Target, a UPAR/Ly6 domain-containing protein from Henosepilachna vigintioctopunctata: MDSLPRNEFINVYVRNLRECAEVCQKCTSSNSNSNCKYGGLYREEDCPNGKKTCYRMSYTLNGEKVYQRGCNNDNFCNSQRQRSDIQVLQCYQCTEYFCNTGTLI

Starting nanobody: EVQLVESGGGLVQTGDSLRLSCAASGSNLDIRIMAWFRQAPGKQRELVARVNSGGRTYYADFAKVRFTISRDTAKQTVYLQMSSLRPEDTAVYYCAVSVGGRDYWGQGTQVTVSS

A model of the two together, with the target as the first chain:
Amino acid sequence: MDSLPRNEFINVYVRNLRECAEVCQKCTSSNSNSNCKYGGLYREEDCPNGKKTCYRMSYTLNGEKVYQRGCNNDNFCNSQRQRSDIQVLQCYQCTEYFCNTGTLI
Amino acid sequence: EVQLVESGGGLVQTGDSLRLSCAASGSNLDIRIMAWFRQAPGKQRELVARVNSGGRTYYADFAKVRFTISRDTAKQTVYLQMSSLRPEDTAVYYCAVSVGGRDYWGQGTQVTVSS
Repeated sequence: MDSLPRNEFINVYVRNLRECAEVCQKCTSSNSNSNCKYGGLYREEDCPNGKKTCYRMSYTLNGEKVYQRGCNNDNFCNSQRQRSDIQVLQCYQCTEYFCNTGTLI
Repeated sequence: EVQLVESGGGLVQTGDSLRLSCAASGSNLDIRIMAWFRQAPGKQRELVARVNSGGRTYYADFAKVRFTISRDTAKQTVYLQMSSLRPEDTAVYYCAVSVGGRDYWGQGTQVTVSS
């Protein structure tokens, strides 16, 4: 028997392959005329290990709409939709370089 | 304070090419990000392309093949070369820059692509 199970080897390769964003846009704003709503002008965030998924989200908190973009894990949007203190309006995730630039509502 | 002047818009036919220009002027021109956005009638404004101070570019999916963003640092000018234009590219195109943590927008230039 080889020293490395095939399932573990394949799983390690799958975890390290191509579904990683190295860099995302980062911003937070509650101003509806903010460039965070439109994306594209904010600075790059180098994504830390374990947070190599870009996200963009709009949500309401206490009646106020908030726009947010950044790096997180691949379960971020699901976790945000389960929060009781906000209402998620949109949440998208992607793994390409700087991909979280789409306009939010 | 930064002022932006877009030019190069107009009416063209499907399949044509068009080059948009945006010249930035003002004091303290440490421009970190230069970008093009567009807004079609009845739609929200969307990013077309951006370029940072190091020359790294990003393109929206619809622009990746047909459009090229570039900047001329000596002229503080950003360009958008648009090729193989389609009627769905009809929009007001806006130049935008980021300087010192502030965003500046041009007034926009109309691009109309007839079938």

The target site spans helical Asn35 and Lys37, the loop from Tyr38 to Glu44, and loop residues between Glu96 and Ile105. Numbering is sequential along each chain, without an antibody scheme, and residues are the nanobody's unless assigned to the target.

Nothing here was measured; all structures and outcomes come from structure prediction. Each variant is compared with the template, the best design so far. The first template is the starting nanobody, which has no reliably modelled position on the target.

## Position 103

If we put valine in place of Asp103, in CDR3, do we lose predicted affinity?

Result: No, we gain it, and this becomes the template. The nanobody now docks with Val103 against the target's Asn35 and Leu41. A leucine neighbour probably suits valine's hydrocarbon better than aspartate's charge.

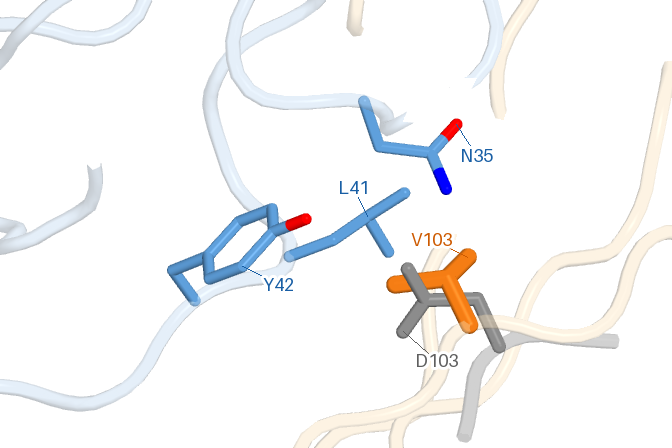
Valine (orange) in place of Asp103 (gray), with target Asn35, Leu41 and Tyr42 (blue). Here and below, any dashes link polar atoms that lie close in one sampled model; only those that persist from model to model count as bonds in the text.

## Positions 32 and 103

Would a variant with aspartate in place of both Arg32 (CDR1) and Val103 beat the template at binding?

Result: Probably not; it is predicted to fall short, with no dependable docking. Arg32 has no consistent target contact, so losing Val103's packing is the likelier cause, though the two are not separated.

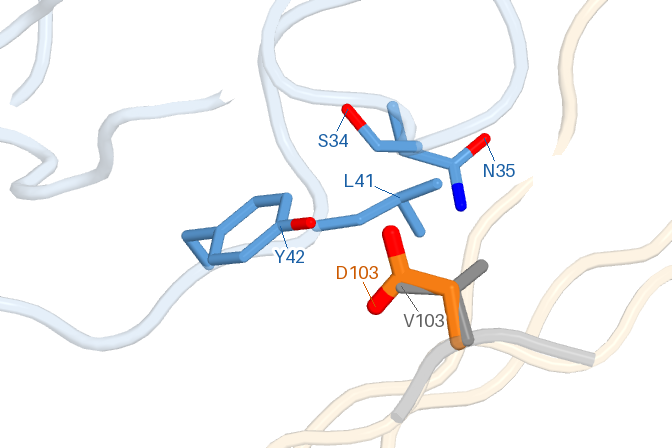
Aspartate in place of Val103, overlaid on the template's pose, near target Asn35 and Leu41.

## Positions 52, 58 and 101

Should we expect glutamine in place of Asn52 and valine in place of Tyr58 (both CDR2), plus glutamate in place of Gly101 (CDR3), to change binding?

Result: Yes, for the better in the model, and all three carry forward. Gln52 only grazes target Glu44, to which asparagine hydrogen-bonds. Val58 keeps tyrosine's contact with target Phe98 but loses Cys99 and Thr101, while Glu101 brushes target Tyr42 and Arg43.

The gain may lie in a rearrangement: Arg56 takes over the salt bridge to target Glu44 from Arg50, which now hydrogen-bonds to the backbone of target Tyr42. Asp61 also nears the like-charged target Glu96. No single mutation can be credited.

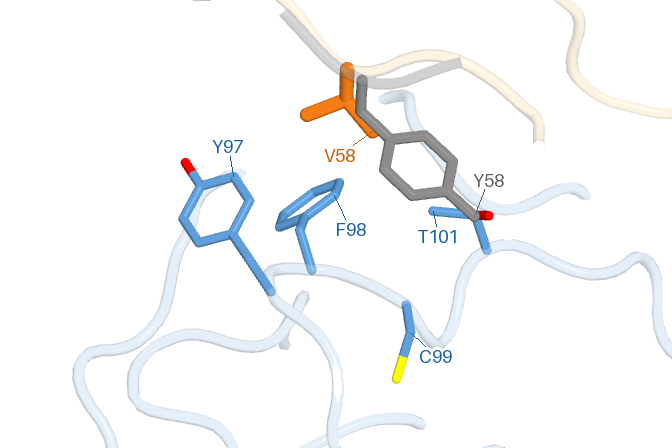
Valine in place of Tyr58, with target Phe98, Cys99 and Thr101.

## Positions 53, 58 and 103

Does combining aspartate in place of Ser53 (CDR2), arginine in place of Val58 and aspartate in place of Val103 undermine what the template does well?

Result: Yes, predicted binding suffers badly, and the docking becomes uncertain. Ser53 has no regular partner, but both valines touch hydrophobic target residues, Phe98 and Leu41. Charges may be costly there, though the blame cannot be divided.

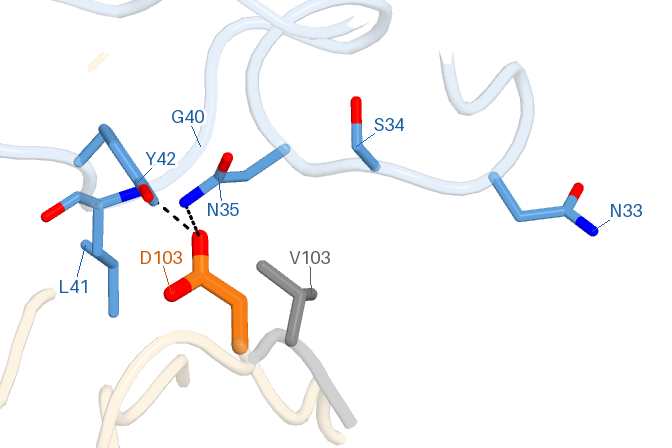
Aspartate in place of Val103, with target Asn35, Leu41 and Tyr42.

## Position 103

If we put arginine in place of Val103, do we lose predicted affinity?

Result: No, it rises, giving a new template. Arg103 keeps the contacts with target Asn35 and Leu41, reaches Tyr42 and hydrogen-bonds to Leu41's backbone. Charge itself is evidently tolerated, perhaps because arginine's long hydrocarbon stem can pack while its tip bonds.

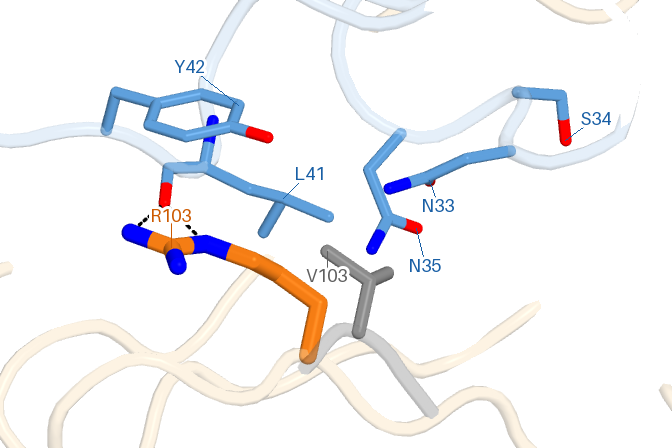
Arginine in place of Val103, with target Asn35, Leu41 and Tyr42.

## Position 103

Assuming a variant with aspartate in place of Arg103 were built, would it bind better than the template?

Result: Probably not; the prediction falls far short. Asp103 touches target Leu41 and hydrogen-bonds to Asn35, but it loses Tyr42, as do Ile33 and Arg50. New salt bridges, from Arg50 to target Glu44 and Glu101 to target Arg43, apparently cannot repay the weaker hold on this loop.

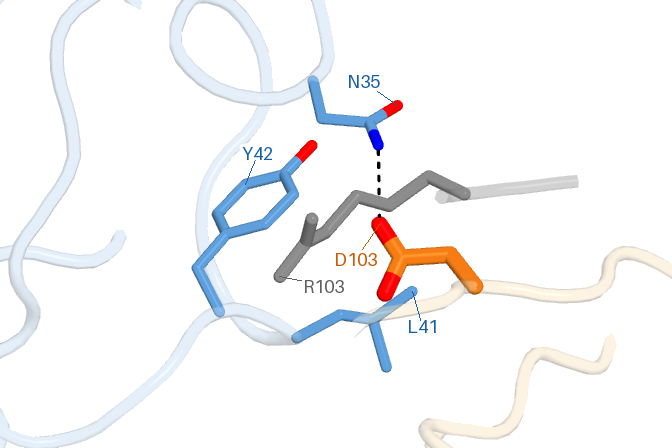
Aspartate in place of Arg103, with target Asn35, Leu41 and Tyr42.

## Positions 50 and 56

Should we expect histidine in place of Arg50 and serine in place of Arg56, both in CDR2, to leave binding intact?

Result: No, predicted binding is much worse, with no trustworthy pose. Arg50 bonds to the target backbone at Gly40 and Tyr42 and lies against Phe98. Arg56 pairs with target Glu44 and both packs against and hydrogen-bonds to Tyr97. Shorter side chains probably cannot span these partners, though either mutation could be responsible.

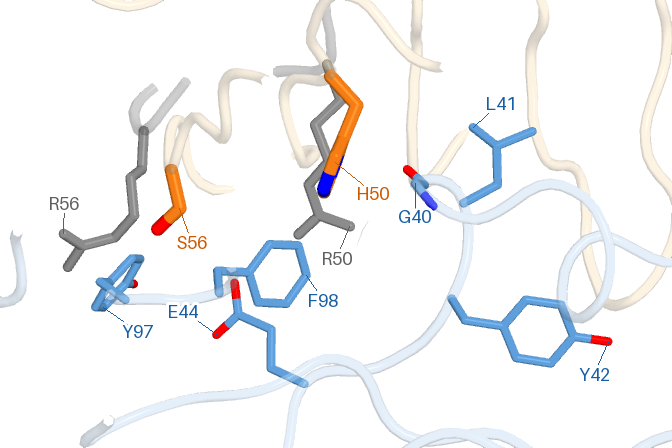
Histidine and serine in place of Arg50 and Arg56, with target Gly40, Tyr42, Glu44, Tyr97 and Phe98.

## Position 98

Does aspartate in place of Ser98, in CDR3, undermine the template's binding?

Result: Yes, severely in the model, which no longer places the nanobody reliably. Ser98 hydrogen-bonds to the backbone of target Leu41. Aspartate is larger, charged and normally unable to donate a hydrogen bond, any of which could matter.

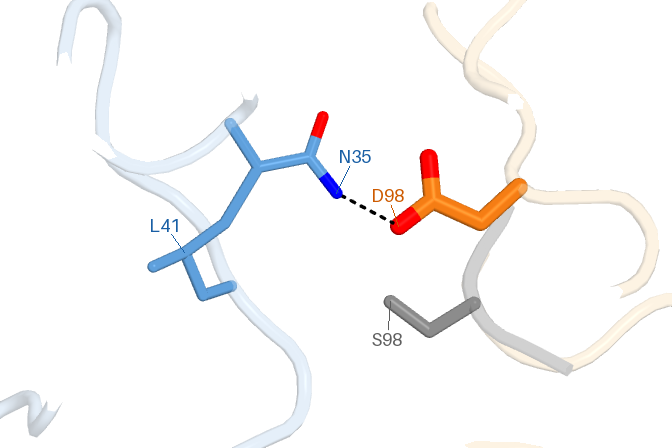
Aspartate in place of Ser98, with target Asn35 and Leu41.

## Position 98

If we put leucine in place of Ser98, do we lose predicted affinity?

Result: Yes, it falls steeply, and the pose is unresolved. Leucine might seem a natural partner for target Leu41, but serine's bond is to the backbone. With aspartate also faring poorly, the position seems to want a small hydroxyl side chain.

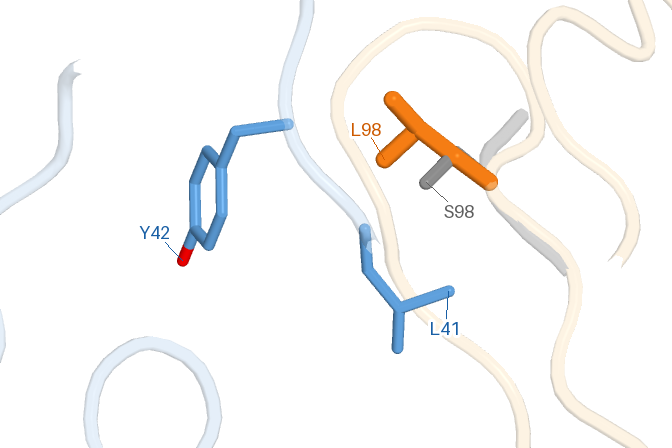
Leucine in place of Ser98, overlaid on the template's pose, near target Leu41 and Tyr42.

## Position 33

Would a variant with threonine in place of Ile33, in CDR1, outdo the template?

Result: Probably not; it is predicted to trail far behind, without a settled pose. Ile33 rests against target Leu41 and Tyr42. Threonine branches similarly but is shorter and more polar, so it likely fills this space poorly.

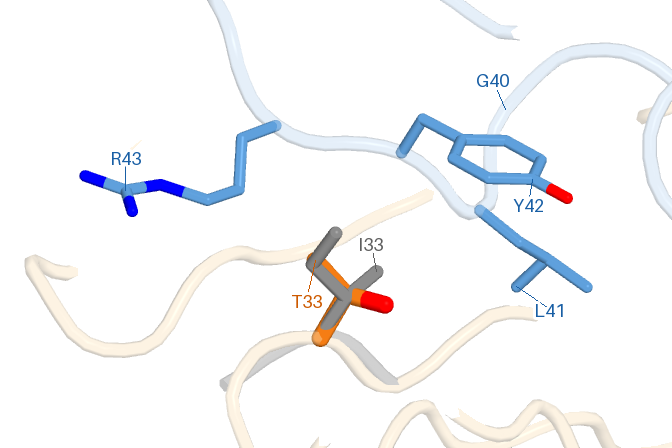
Threonine in place of Ile33, overlaid on the template's pose, near target Leu41 and Tyr42.

## Positions 56 and 98

Should we expect lysine in place of Arg56 and glycine in place of Ser98 to change binding?

Result: Yes, the prediction is far worse and the docking unreliable. Lysine keeps the charge facing target Glu44 but lacks arginine's flat head for Tyr97. Glycine removes the hydroxyl that bonds to target Leu41. Since other Ser98 replacements do badly alone, lysine cannot be judged here.

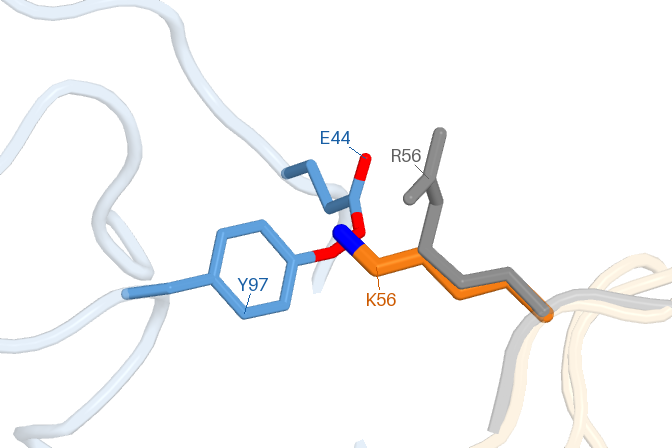
Lysine in place of Arg56, overlaid on the template's pose, near target Glu44 and Tyr97.

## Position 50

Does asparagine in place of Arg50 undermine the template's hold on the target?

Result: Yes, modelled binding drops sharply. Asn50 still hydrogen-bonds to the backbone of target Gly40, but the bond to Tyr42 and the packing against Gly40 and Phe98 are gone. Arginine's reach, linking two target loops, appears to be what counts.

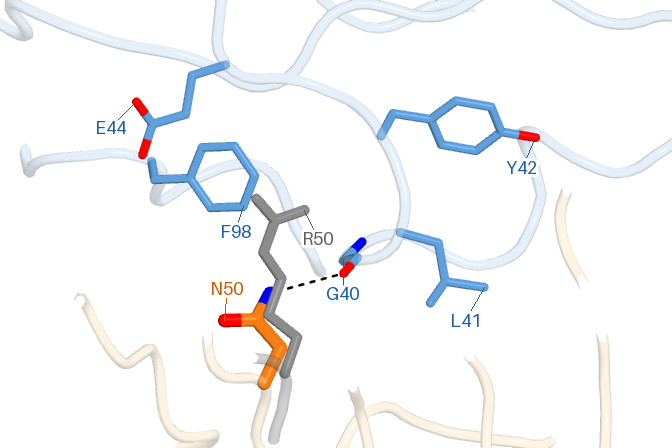
Asparagine in place of Arg50, with target Gly40, Tyr42 and Phe98.

## Position 33

If we put leucine in place of Ile33, do we lose predicted affinity?

Result: Yes, a great deal, along with any clear pose. Leucine matches isoleucine in size and greasiness but branches farther from the backbone. Taken with threonine, this suggests the fit against target Leu41 and Tyr42 needs both bulk and shape.

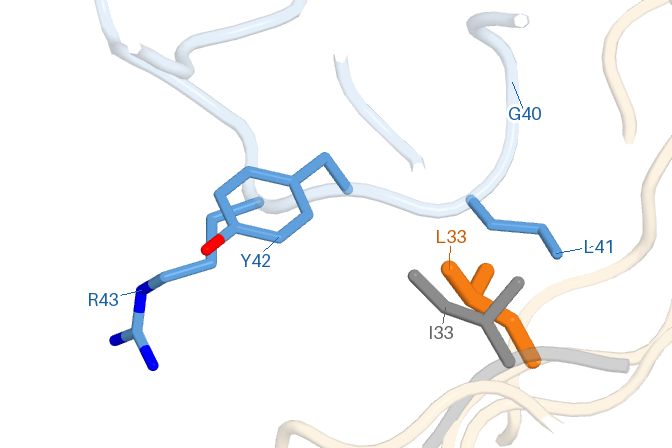
Leucine in place of Ile33, overlaid on the template's pose, near target Leu41 and Tyr42.

## Positions 32 and 103

Would a variant with proline in place of Arg32 and phenylalanine in place of Arg103 beat the template?

Result: Most likely, yes; predicted binding improves, and both join the template. Pro32 makes no lasting target contact but removes a positive charge near target Arg43. Phe103 gives up the backbone hydrogen bond yet still covers target Asn35, Leu41 and Tyr42, and framework Gln44 gains a hydrogen bond to target Lys37. Reduced repulsion, aromatic packing or both could explain the gain.

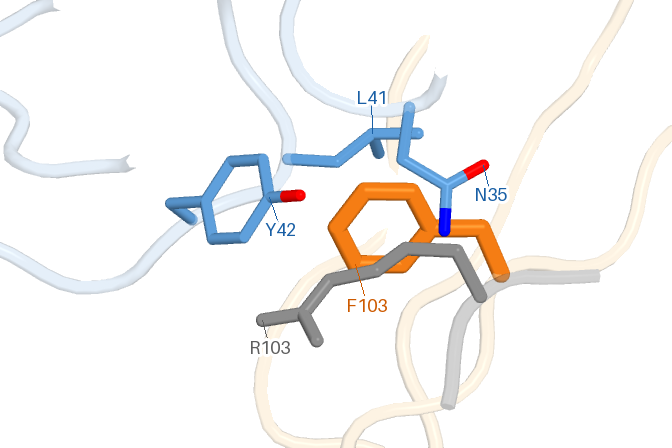
Phenylalanine in place of Arg103, with target Asn35, Leu41 and Tyr42.

## Position 56

Should we expect glutamine in place of Arg56 to leave binding intact?

Result: No, the prediction worsens. Gln56 still lies against target Tyr97 but loses the hydrogen bond to it and the salt bridge to Glu44. Gln52 picks up a hydrogen bond to target Glu44, seemingly an incomplete substitute for the charge pair.

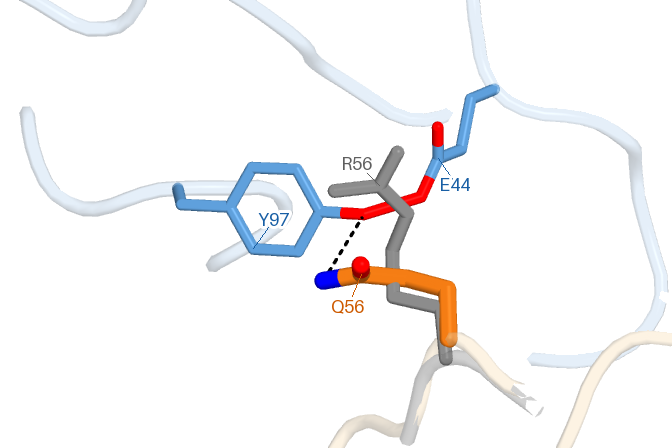
Glutamine in place of Arg56, with target Glu44 and Tyr97.

## Position 103

Does tyrosine in place of Phe103 undermine what the template does well?

Result: Yes, predicted binding is far weaker. The ring touches the same three target residues, but Gln44 loses its bond to target Lys37 and Gln52 its packing on target Glu44. The added hydroxyl may shift the nanobody, though the contacts hardly explain so large a drop.

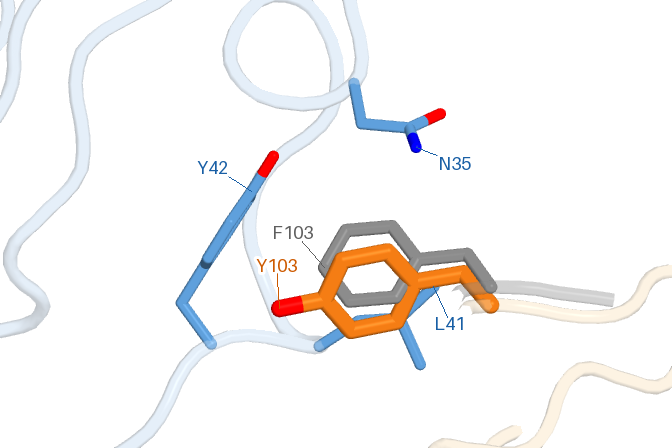
Tyrosine in place of Phe103, with target Asn35, Leu41 and Tyr42.

## Position 52

If we put isoleucine in place of Gln52, do we lose predicted affinity?

Result: Yes, it falls. Ile52 only skims target Glu44, where glutamine packs. Arg50 leaves the target's Gly40 and Tyr42 backbone for Glu44 and Tyr97, and Glu101 pairs with target Arg43. As with Asp103, extra salt bridges seem not to replace the grip on the loop.

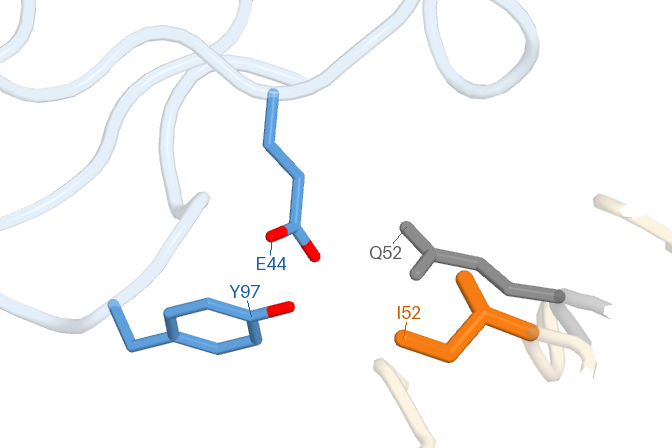
Isoleucine in place of Gln52, with target Glu44 and Tyr97.

## What the target wants

The best design carries Pro32, Gln52, Val58, Glu101 and Phe103. Its interface is confidently modelled, and it is predicted to bind far better than the start.

Final sequence: EVQLVESGGGLVQTGDSLRLSCAASGSNLDIPIMAWFRQAPGKQRELVARVQSGGRTVYADFAKVRFTISRDTAKQTVYLQMSSLRPEDTAVYYCAVSVGERFYWGQGTQVTVSS

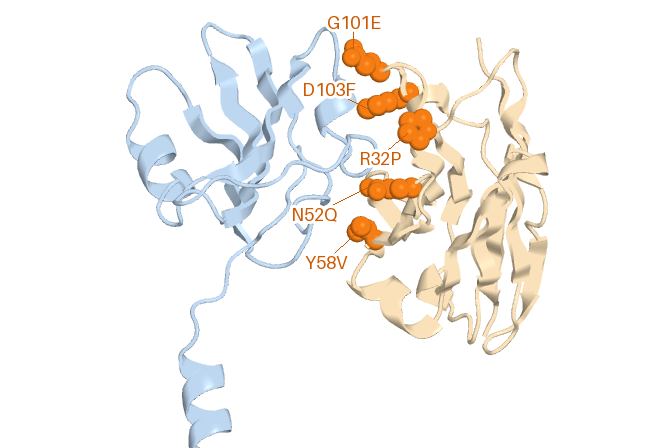
The final complex, with the target pale blue, the nanobody pale orange and mutated side chains as orange spheres.

The predictions favor enclosing target Leu41 with hydrophobic side chains: Ile33, Phe103 and the untested Phe37, Ala96 and Trp105. Position 103 does well with phenylalanine or arginine, which also reach target Tyr42. Ser98 is worth keeping, although its hydrogen bond is not among the final contacts.

They also favor arginine at 50 for the target's Gly40 and Tyr42 backbone, arginine at 56 for target Glu44 and Tyr97, and polar glutamine over isoleucine at 52. Val58 meets target Phe98, while framework Gln44, Arg45 and Leu47 extend the interface to target Lys37, Tyr38, Thr101 and Thr103.

They disfavor aspartate or tyrosine at 103, threonine or leucine at 33, aspartate or leucine at 98, shortening either CDR2 arginine, and trading the hold on the target's Gly40–Tyr42 loop for more salt bridges.